Mutating a minibinder against a DUF559 domain-containing protein

A tryptophan, followed along its strand by an arginine, a valine and another arginine, marked the binding site on the target, a DUF559 domain-containing protein from Microbacteriaceae. All structures and binding outcomes described here were computed, not measured.

Target sequence: MRKRTELPRILSLDGFTVADARREGVTAKRLHATDLEAPFHGVRIAAGGPAGVWELTRAYSSIMPTTHFFSHVTAALLLGMPLPRYARQDLPLHVSVVAPDRAPQGTGVAGHTVAGRPEVWRVRGLTVQNPVSTWCELAPLVGLDDLIALGDHLLGVMDPPYTPDDLARAVAARTGHRGIRRLRAAAEWVRPRVESRQETRLRLLIVRAGLPEPETNVYLPLRYQRRRVRGDLVYLRYRTLVEYDGGQHRTDDAQFARDVDRLDGVMAEDWRVIRVLKETPDAEVLARLEQALRSRGWRPGIRPD

Starting binder, 67 residues: GKIKVRYDPETKILTLTYKNSNGIPFAYPAIVDSDDNEPKEEEIPLDDATEEELLKIFEEIVEEYKK

A model of the two together, with the target as the first chain:
Amino acid sequence: MRKRTELPRILSLDGFTVADARREGVTAKRLHATDLEAPFHGVRIAAGGPAGVWELTRAYSSIMPTTHFFSHVTAALLLGMPLPRYARQDLPLHVSVVAPDRAPQGTGVAGHTVAGRPEVWRVRGLTVQNPVSTWCELAPLVGLDDLIALGDHLLGVMDPPYTPDDLARAVAARTGHRGIRRLRAAAEWVRPRVESRQETRLRLLIVRAGLPEPETNVYLPLRYQRRRVRGDLVYLRYRTLVEYDGGQHRTDDAQFARDVDRLDGVMAEDWRVIRVLKETPDAEVLARLEQALRSRGWRPGIRPD
Amino acid sequence: GKIKVRYDPETKILTLTYKNSNGIPFAYPAIVDSDDNEPKEEEIPLDDATEEELLKIFEEIVEEYKK
């Protein structure tokens, strides 16, 4: 275009409706110009800008009925739940409504109907499915281990945190829903105080290898440390600690020195420390852990604590 | 009520939450690439606020963490 009419300033380039633009005198020709995109029917946004879940949900909110709410993958993204990469999709936006109202349809939208109004959250001004119901909705969409990690997130990271009983009650209410077997299995394996997907992965790796299950993110009983020290994966009975470090992320020399001092103090009090790096093979982790546990009295067949 | 502030340095996610007098939960998760590598939890007192006022307060807090 050699020349392009400026849009009225009242129209937000974060998202405006075609109806509002026409009311302001914007022509149909202008609304089809290449500086605009139409991610949803009757909605326009600026072309070429970032169009992640936050931009898309804000744009969609301009046409969204107040009785609708974001759900499934969209809710998980808005809630900051740790979806695996294969499940992360900004589009379509998943939007739910309570029966007998009809689910929304159209470009960029995946509509769902639910039987009763759930507890909803207000997330950055958007109406969003609560985290536990969102977790249940993800059950058919993610693998078992990822579903466990998502559940662990609700128990350890979400604020306010949920309890294992909260998840168990939600699962019991979903008999007959798609993914219910995976959801039941995940509910048996979720644990409190888990703060990362890597802690979930390591815990499952250890237990599936037949080694005792560690406790996650518990304080160590230390006598000589001025600060309380918390370990990632802890065996109080065997005075053994597994720490995950996804790489040498030194963004602050003082922080790195504190981390080194922390672990040195722990070892000085007769703790075995197994550091797991991103590159550490699983077999090496298991071999070092088994050796440590056996050296401290563990044997196959000993009942867990 | 109180605004609860939680920063997770592993994910770089700052999460602000608030529950109003009617029990409605509000949340504001944001990605904040901070040099601070320690988890943080804070509580900020807040008297009654509309959702619009709350969102402005949330945005101001997020901007302070980005500095």
């Amino acid at each position: 275009m050699r020349k392009r009419t400026e849009l009225p300033r009242i129209l937000s380039l974060d998202g405006f409706t075609v109806a509002d633009a026409r009311r302001e005198g914007v022509t149909a020709k202008r609304l089809h110009a290449t500086d605009l995109e139409a991610p949803f029917h009757g909605v326009r946004i600026a072309a070429g800008g970032p169009a992640g879940v936050w931009e898309l949900t804000r744009a969609y909110s301009s046409i969204m009925p107040t009785t609708h709410f974001f759900s499934h993958v969209t809710a998980a993204l808005l809630l900051g739940m740790p979806l695996p990469r294969y499940a992360r999709q900004d589009l379509p936006l998943h939007v739910s409504v309570v029966a007998p109202d009809r689910a929304p349809q159209g470009t960029g939208v995946a509509g769902h109907t639910v039987a009763g109004r759930p507890e909803v959250w207000r997330v950055r001004g958007l109406t969003v499915q609560n985290p536990v119901s969102t977790w249940c909705e993800l059950a058919p969409l993610v693998g078992l281990d990822d579903l466990i990690a998502l559940g662990d997130h609700l128990l350890g990271v979400m604020d306010p945190p949920y309890t294992p009983d909260d998840l168990a009650r939600a699962v019991a209410a979903r008999t007959g829903h798609r993914g219910i077997r995976r959801l039941r299995a995940a509910a048996e394996w979720v644990r409190p105080r888990v703060e990362s997907r890597q802690e979930t992965r390591l815990r499952l790796l250890i237990v599936r290898a037949g080694l005792p299950e560690p406790e996650t993110n518990v304080y160590l009983p230390l006598r000589y440390q001025r600060r309380r020290v918390r370990g990632d994966l802890v065996y109080l009975r065997y005075r053994t600690l597994v720490e995950y470090d996804g790489g040498q992320h030194r963004t602050d020399d003082a922080q790195f020195a504190r981390d080194v001092d922390r672990l040195d103090g722990v070892m000085a009090e007769d703790w075995r420390v197994i550091r797991v790096l991103k590159e550490t093979p699983d077999a090496e982790v298991l071999a070092r852990l088994e050796q440590a546990l056996r050296s401290r009295g563990w044997r196959p067949g000993i009942r867990p604590d | 009520g109180k605004i609860k502030v939680r920063y997770d340095p592993e994910t770089k996610i700052l999460t602000l939450t608030y529950k109003n007098s009617n029990g409605i939960p509000f949340a504001y998760p944001a990605i904040v690439d901070s040099d601070d590598n320690e988890p943080k939890e804070e509580e900020i007192p807040l008297d009654d606020a509309t959702e619009e006022e709350l969102l402005k307060i949330f945005e101001e807090i997020v901007e302070e963490y980005k500095k």

The binder's third strand paired with that target strand, its Pro25, Ala27 and Pro29 making backbone hydrogen bonds to the target's Arg122 and Arg124. From the binder's helix, Glu51 and Leu55 reached the same arginines. Each candidate carried two mutations and was compared with the baseline, the best design up to that point.

The first candidate, R6H with E51R, ranked far worse than the starting design. It could not be placed reliably on the target. The binder's Arg6 had hydrogen-bonded to the target backbone at Gly156 and Val157, and its Glu51 had formed a salt bridge with target Arg122. Setting arginine against arginine plausibly turned attraction into repulsion, though the shorter histidine may also have contributed.

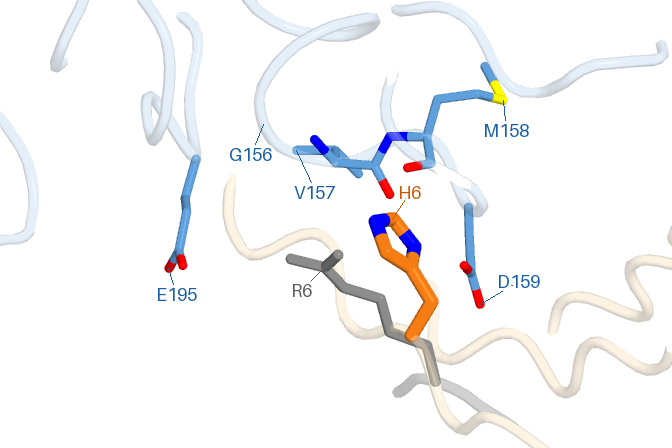
R6H laid onto the earlier pose near target Gly156 and Val157, with the old side chain gray, the new one orange and target residues blue. Throughout, dashed lines are the polar contacts of just the one model drawn; the text follows the consensus of the predictions, so the two can differ.

K4H with T17Y was predicted to boost binding. The binder's His4, on the first strand, rested against target Asp159 as the lysine had. On the second strand, Thr17 had only grazed that aspartate, whereas tyrosine lay against both it and target Trp121. The larger ring probably covered surface that threonine could not reach, although neither mutation was tested alone. This candidate became the baseline.

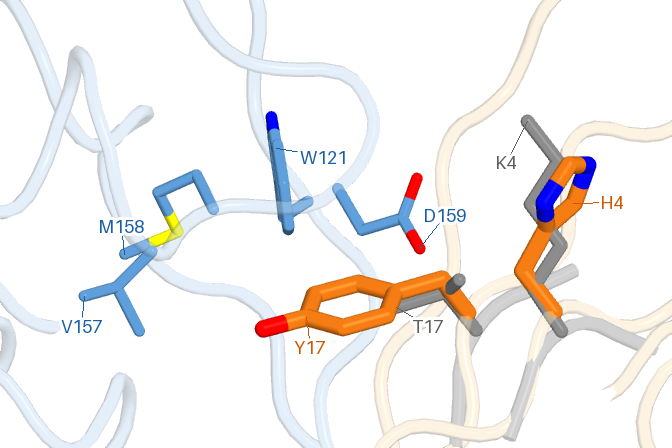
T17Y and K4H beside target Trp121 and Asp159.

P29Q with L55D was predicted to diminish binding greatly, and no dependable binding arrangement emerged. The binder's Pro29 had nestled against target Trp54, Val123 and Arg124, while its Leu55 had leaned on that same arginine. Both replacements were polar, so the loss of nonpolar contact was a likely cause, even though aspartate can in principle pair with arginine.

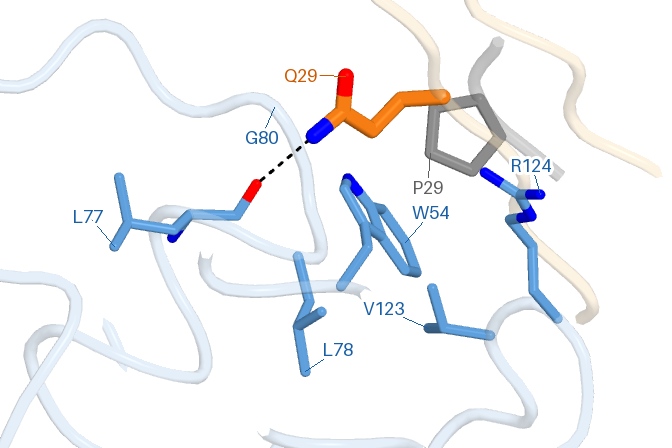
P29Q among target Trp54, Leu78, Val123 and Arg124.

A27L with Y28F ranked about level with the baseline and was not kept. The binder's Leu27 retained alanine's backbone bonds and its contacts with target Trp121 and Val123, and extended to target Leu79. Its Phe28 lay along target Arg124 as tyrosine had. Either the added contact was worth little, or losing the tyrosine hydroxyl offset it.

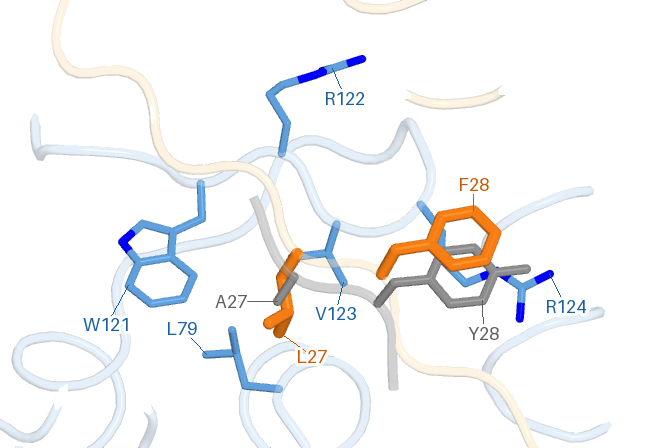
A27L and Y28F with target Leu79, Trp121, Val123 and Arg124.

P25N with A27L was superior by the score. The binder's Leu27 again reached target Leu79. Its Asn25 preserved proline's contact with target Trp121 and backbone bond to Arg122, and added a hydrogen bond to target Glu119, something proline cannot donate. Elsewhere, binder Arg6 lost its bond to target Gly156. Comparison with the preceding candidate suggested that asparagine helped, but position 28 differed too. Both mutations entered the baseline.

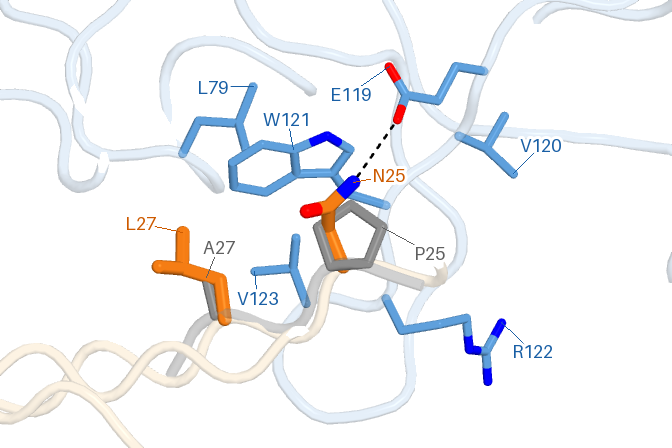
A27L and P25N with target Leu79, Glu119 and Trp121.

R6S with L27V ranked worse than this new baseline. Binder position 6 now only skimmed target Asp159, whether as arginine or serine. The binder's Val27 held the strand pairing and still met target Trp121, but fell short of Leu79 and Val123, making its shorter reach the likelier cause. Binder His4 also lost a hydrogen bond that it made to target Asp159 in the baseline.

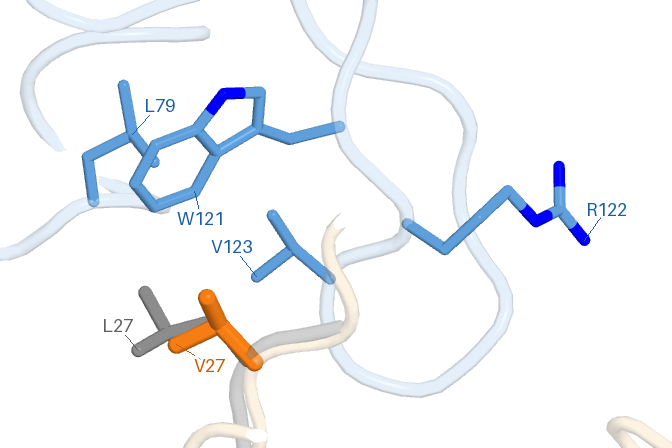
L27V facing target Leu79, Trp121 and Val123.

The candidate carrying Y17W and Y28F was predicted to bind worse. The binder's Trp17 kept tyrosine's contacts, by now target Trp121 and Pro160, and added Asp159, while its Phe28 stayed on target Arg124. Binder Glu51 gained a bond to the backbone of target Gly125, but the binder's His4 bond and Leu55 contact disappeared. The bulkier ring may have nudged the interface, though the missing hydroxyl at position 28 could also have mattered.

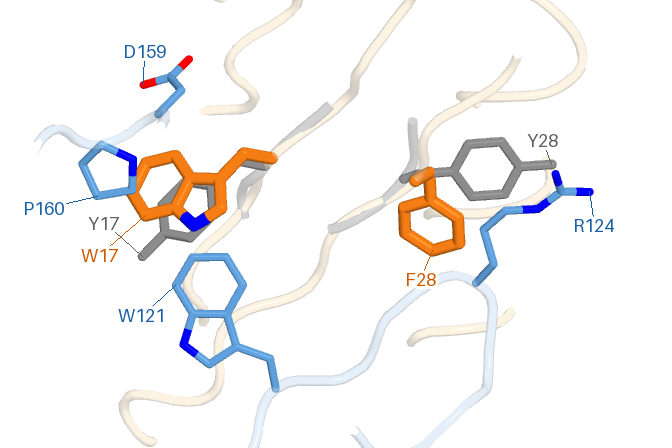
Y17W and Y28F with target Trp121, Arg124, Asp159 and Pro160.

Together, L27A and N37D were predicted to be harmful. Returning to alanine gave up target Leu79. In a binder loop, Asn37 had hydrogen-bonded to target Asp252, whereas aspartate lay by target Gln255, perhaps repelled by the like charge. Binder Tyr17 also traded target Pro160 for Met158, and binder Glu41 came close to the target's similarly negative Glu195. The result fitted a preference for leucine at position 27 without isolating it.

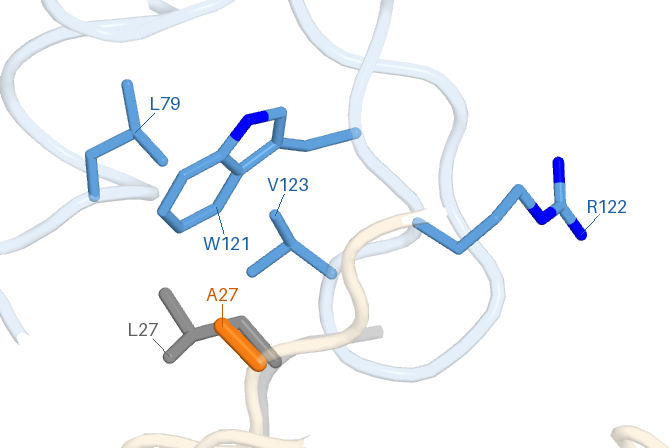
L27A facing target Leu79, Trp121 and Val123.

E10Y with N25L was inferior by the score. The binder's Glu10, in a loop, had merely brushed target Gln248 and His249, and tyrosine found no lasting partner. Its Leu25 touched target Trp121 and Pro160 but could not hydrogen-bond to Glu119. The binder also lost the His4 bond, Tyr17's contact with target Trp121 and Leu27's with target Leu79, suggesting that a nonpolar residue here unsettled its neighbours.

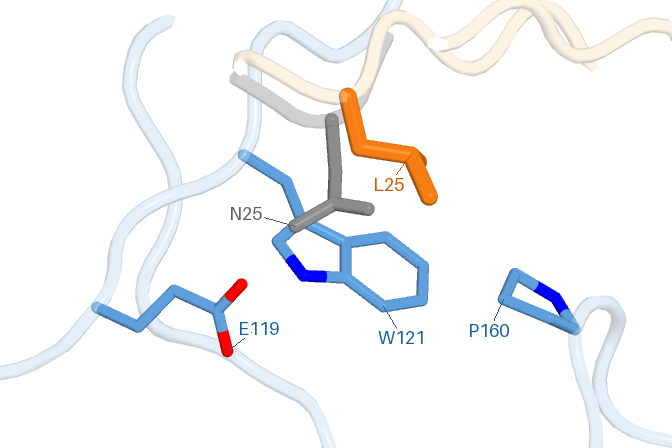
N25L beside target Glu119, Trp121 and Pro160.

E10D with L55F ranked far worse. The binder's Asp10 made no persistent contact, but glutamate had offered little there anyway. On the binder helix, Phe55 kept leucine's contact with target Arg124 and also reached Gly125. The contacts did not explain so large a drop, although the ring may have fitted poorly between helix and target.

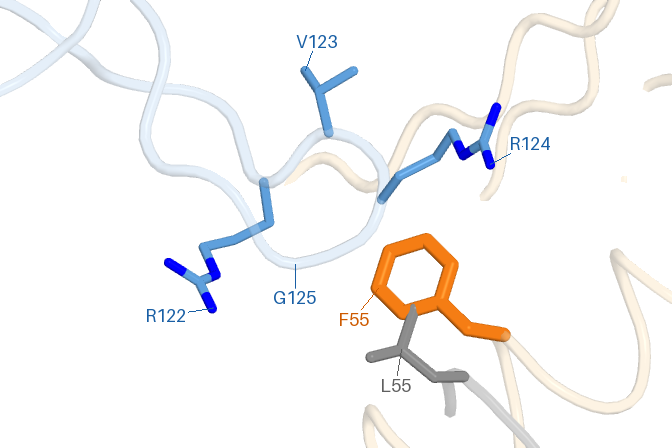
L55F near target Arg124 and Gly125.

Y17H with A49P was predicted to be harmless but no improvement, so the baseline stood. The binder's His17 met target Trp121 and Pro160 as tyrosine had, along with Asp159, so a smaller aromatic ring apparently sufficed. Binder loop position 49 had no stable target contact before or after. The binder's His4 bond vanished without an evident cost, a reason not to blame other declines on that bond alone.

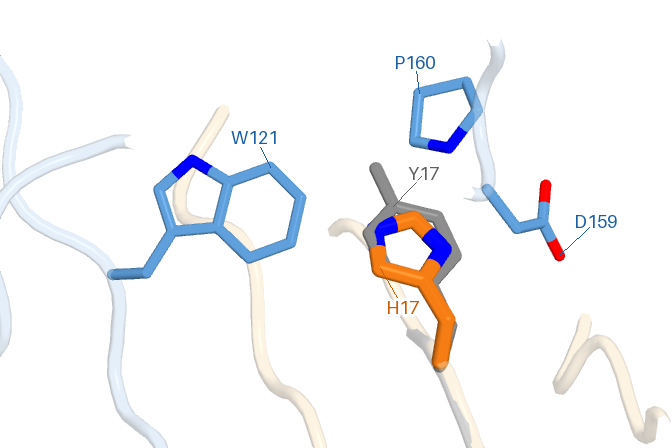
Y17H beside target Trp121, Asp159 and Pro160.

N25D with L27K was predicted to be very harmful, and the complex could not be modelled with confidence. In the baseline arrangement, the binder's Asp25 would have faced the negative target Glu119, which asparagine had hydrogen-bonded. Its Lys27 would have carried a charge into the nonpolar patch of target Leu79, Trp121 and Val123. Either mismatch could have been enough.

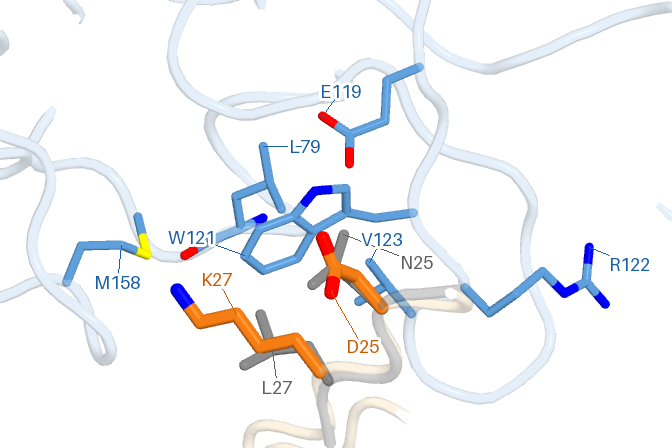
L27K and N25D laid onto the earlier pose, with target Leu79, Glu119, Trp121 and Val123.

With Y17I and F26L, the design was far inferior by the score. Its position on the target became uncertain. The binder's Tyr17 had lain against target Trp121 and Pro160, and its Phe26 against target Arg122. Both replacements were hydrophobic, so flat shape may have been what was missing: aromatic rings sit well against tryptophan, proline and the planar end of arginine.

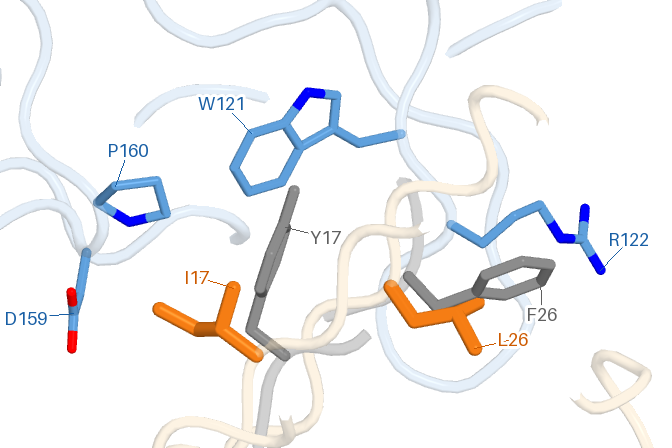
Y17I and F26L with target Trp121, Arg122 and Pro160.

Y17R with F26D was predicted to diminish binding sharply. The binder's Arg17 gained a salt bridge to target Asp159 and a hydrogen bond to its backbone, but left target Trp121. Binder Asp26 still touched target Arg122, with no salt bridge, and the binder's His4 bond was lost. The new polar contacts apparently could not make up for the missing rings.

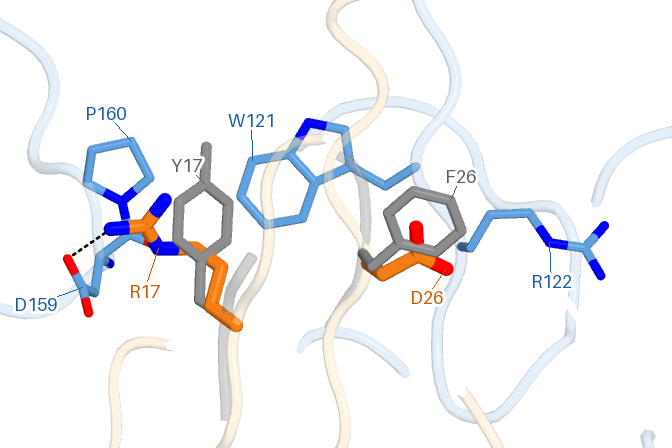
Y17R and F26D with target Trp121, Arg122, Asp159 and Pro160.

F26R with Y28Q ranked much worse, leaving no trustworthy model of the complex. The binder's Phe26 and Tyr28 had supported target Arg122 and Arg124, respectively. The mutations removed both rings and brought a positive charge to an already positive stretch of the target, which probably disfavored the strand pairing.

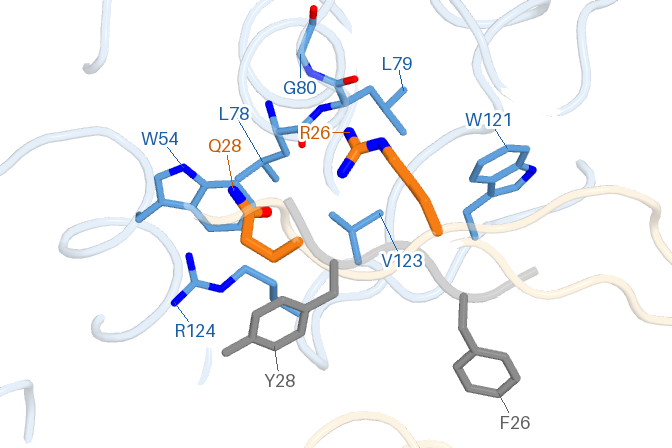
F26R and Y28Q laid onto the earlier pose, with target Trp54, Trp121, Val123 and Arg124.

The candidate with R6K and N25S was predicted to bind far worse. Lysine, like arginine, made only glancing contact with target Asp159. The binder's Ser25, however, lost the hydrogen bond to target Glu119, the contact with Trp121 and even the backbone bond to Arg122, and the binder's His4 bond went too. Serine was thus the likelier cause, suggesting that polarity alone could not secure this end of the strand.

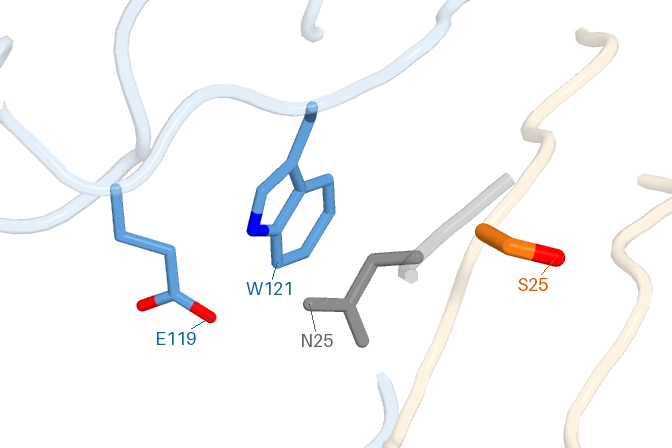
N25S beside target Glu119 and Trp121.

L27M with E51F was greatly inferior by the score. The binder shifted on the target, and neither new residue held a consistent contact. Gone were the nonpolar contacts and backbone bonds of binder position 27, the salt bridge to target Arg122, and binder Tyr17's contact with target Pro160. As in the first candidate, removing the glutamate accompanied a large decline, but its share could not be separated.

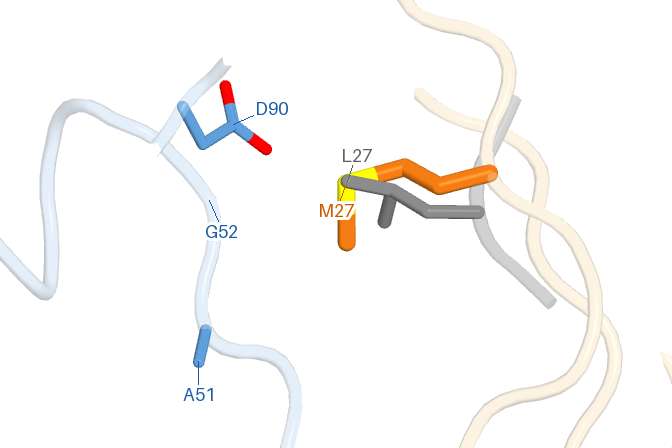
L27M with the old binder laid onto the new pose, near target Ala51, Gly52 and Asp90.

The best design overall carried K4H, T17Y, P25N and A27L. It ranked far better than the starting binder, and its interface was predicted with confidence.

Final binder: GKIHVRYDPETKILTLYYKNSNGINFLYPAIVDSDDNEPKEEEIPLDDATEEELLKIFEEIVEEYKK

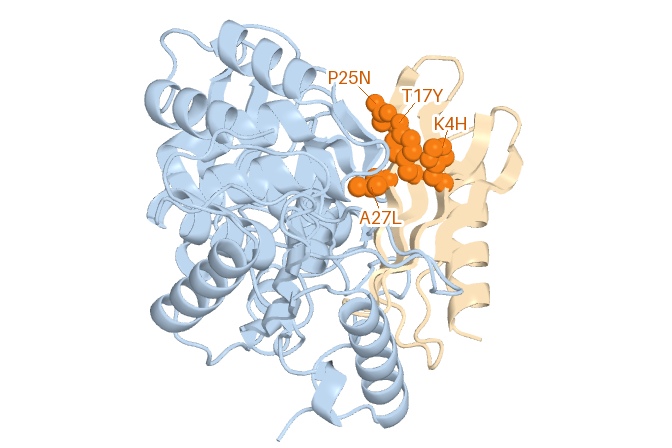
The whole final complex, with the target pale blue, the binder pale orange and side chains that differ from the start as orange spheres.

Against this target, the predictions favored a binder strand whose backbone paired with target Arg122 and Arg124, with side chains matched along its length. They preferred asparagine at binder position 25 to hydrogen-bond with target Glu119, aromatic rings at 26 and 28 against the arginines, leucine at 27 to span target Leu79, Trp121 and Val123, and proline at 29 beside target Trp54. Around that strand, they favored tyrosine or histidine at binder position 17 against target Trp121 and Pro160, glutamate at 51 opposite target Arg122, and leucine at 55 on target Arg124. The binder's His4 and Asn37 added hydrogen bonds to target aspartates, of less certain value.

Because mutations came in pairs, each preference remained an inference. The predictions argued against shortening the binder's Leu27, exchanging its Asn25 for serine or leucine, enlarging its Leu55, or trading its interface rings for aliphatic or charged side chains. They also disfavored placing charge in the nonpolar patch or setting like charges face to face.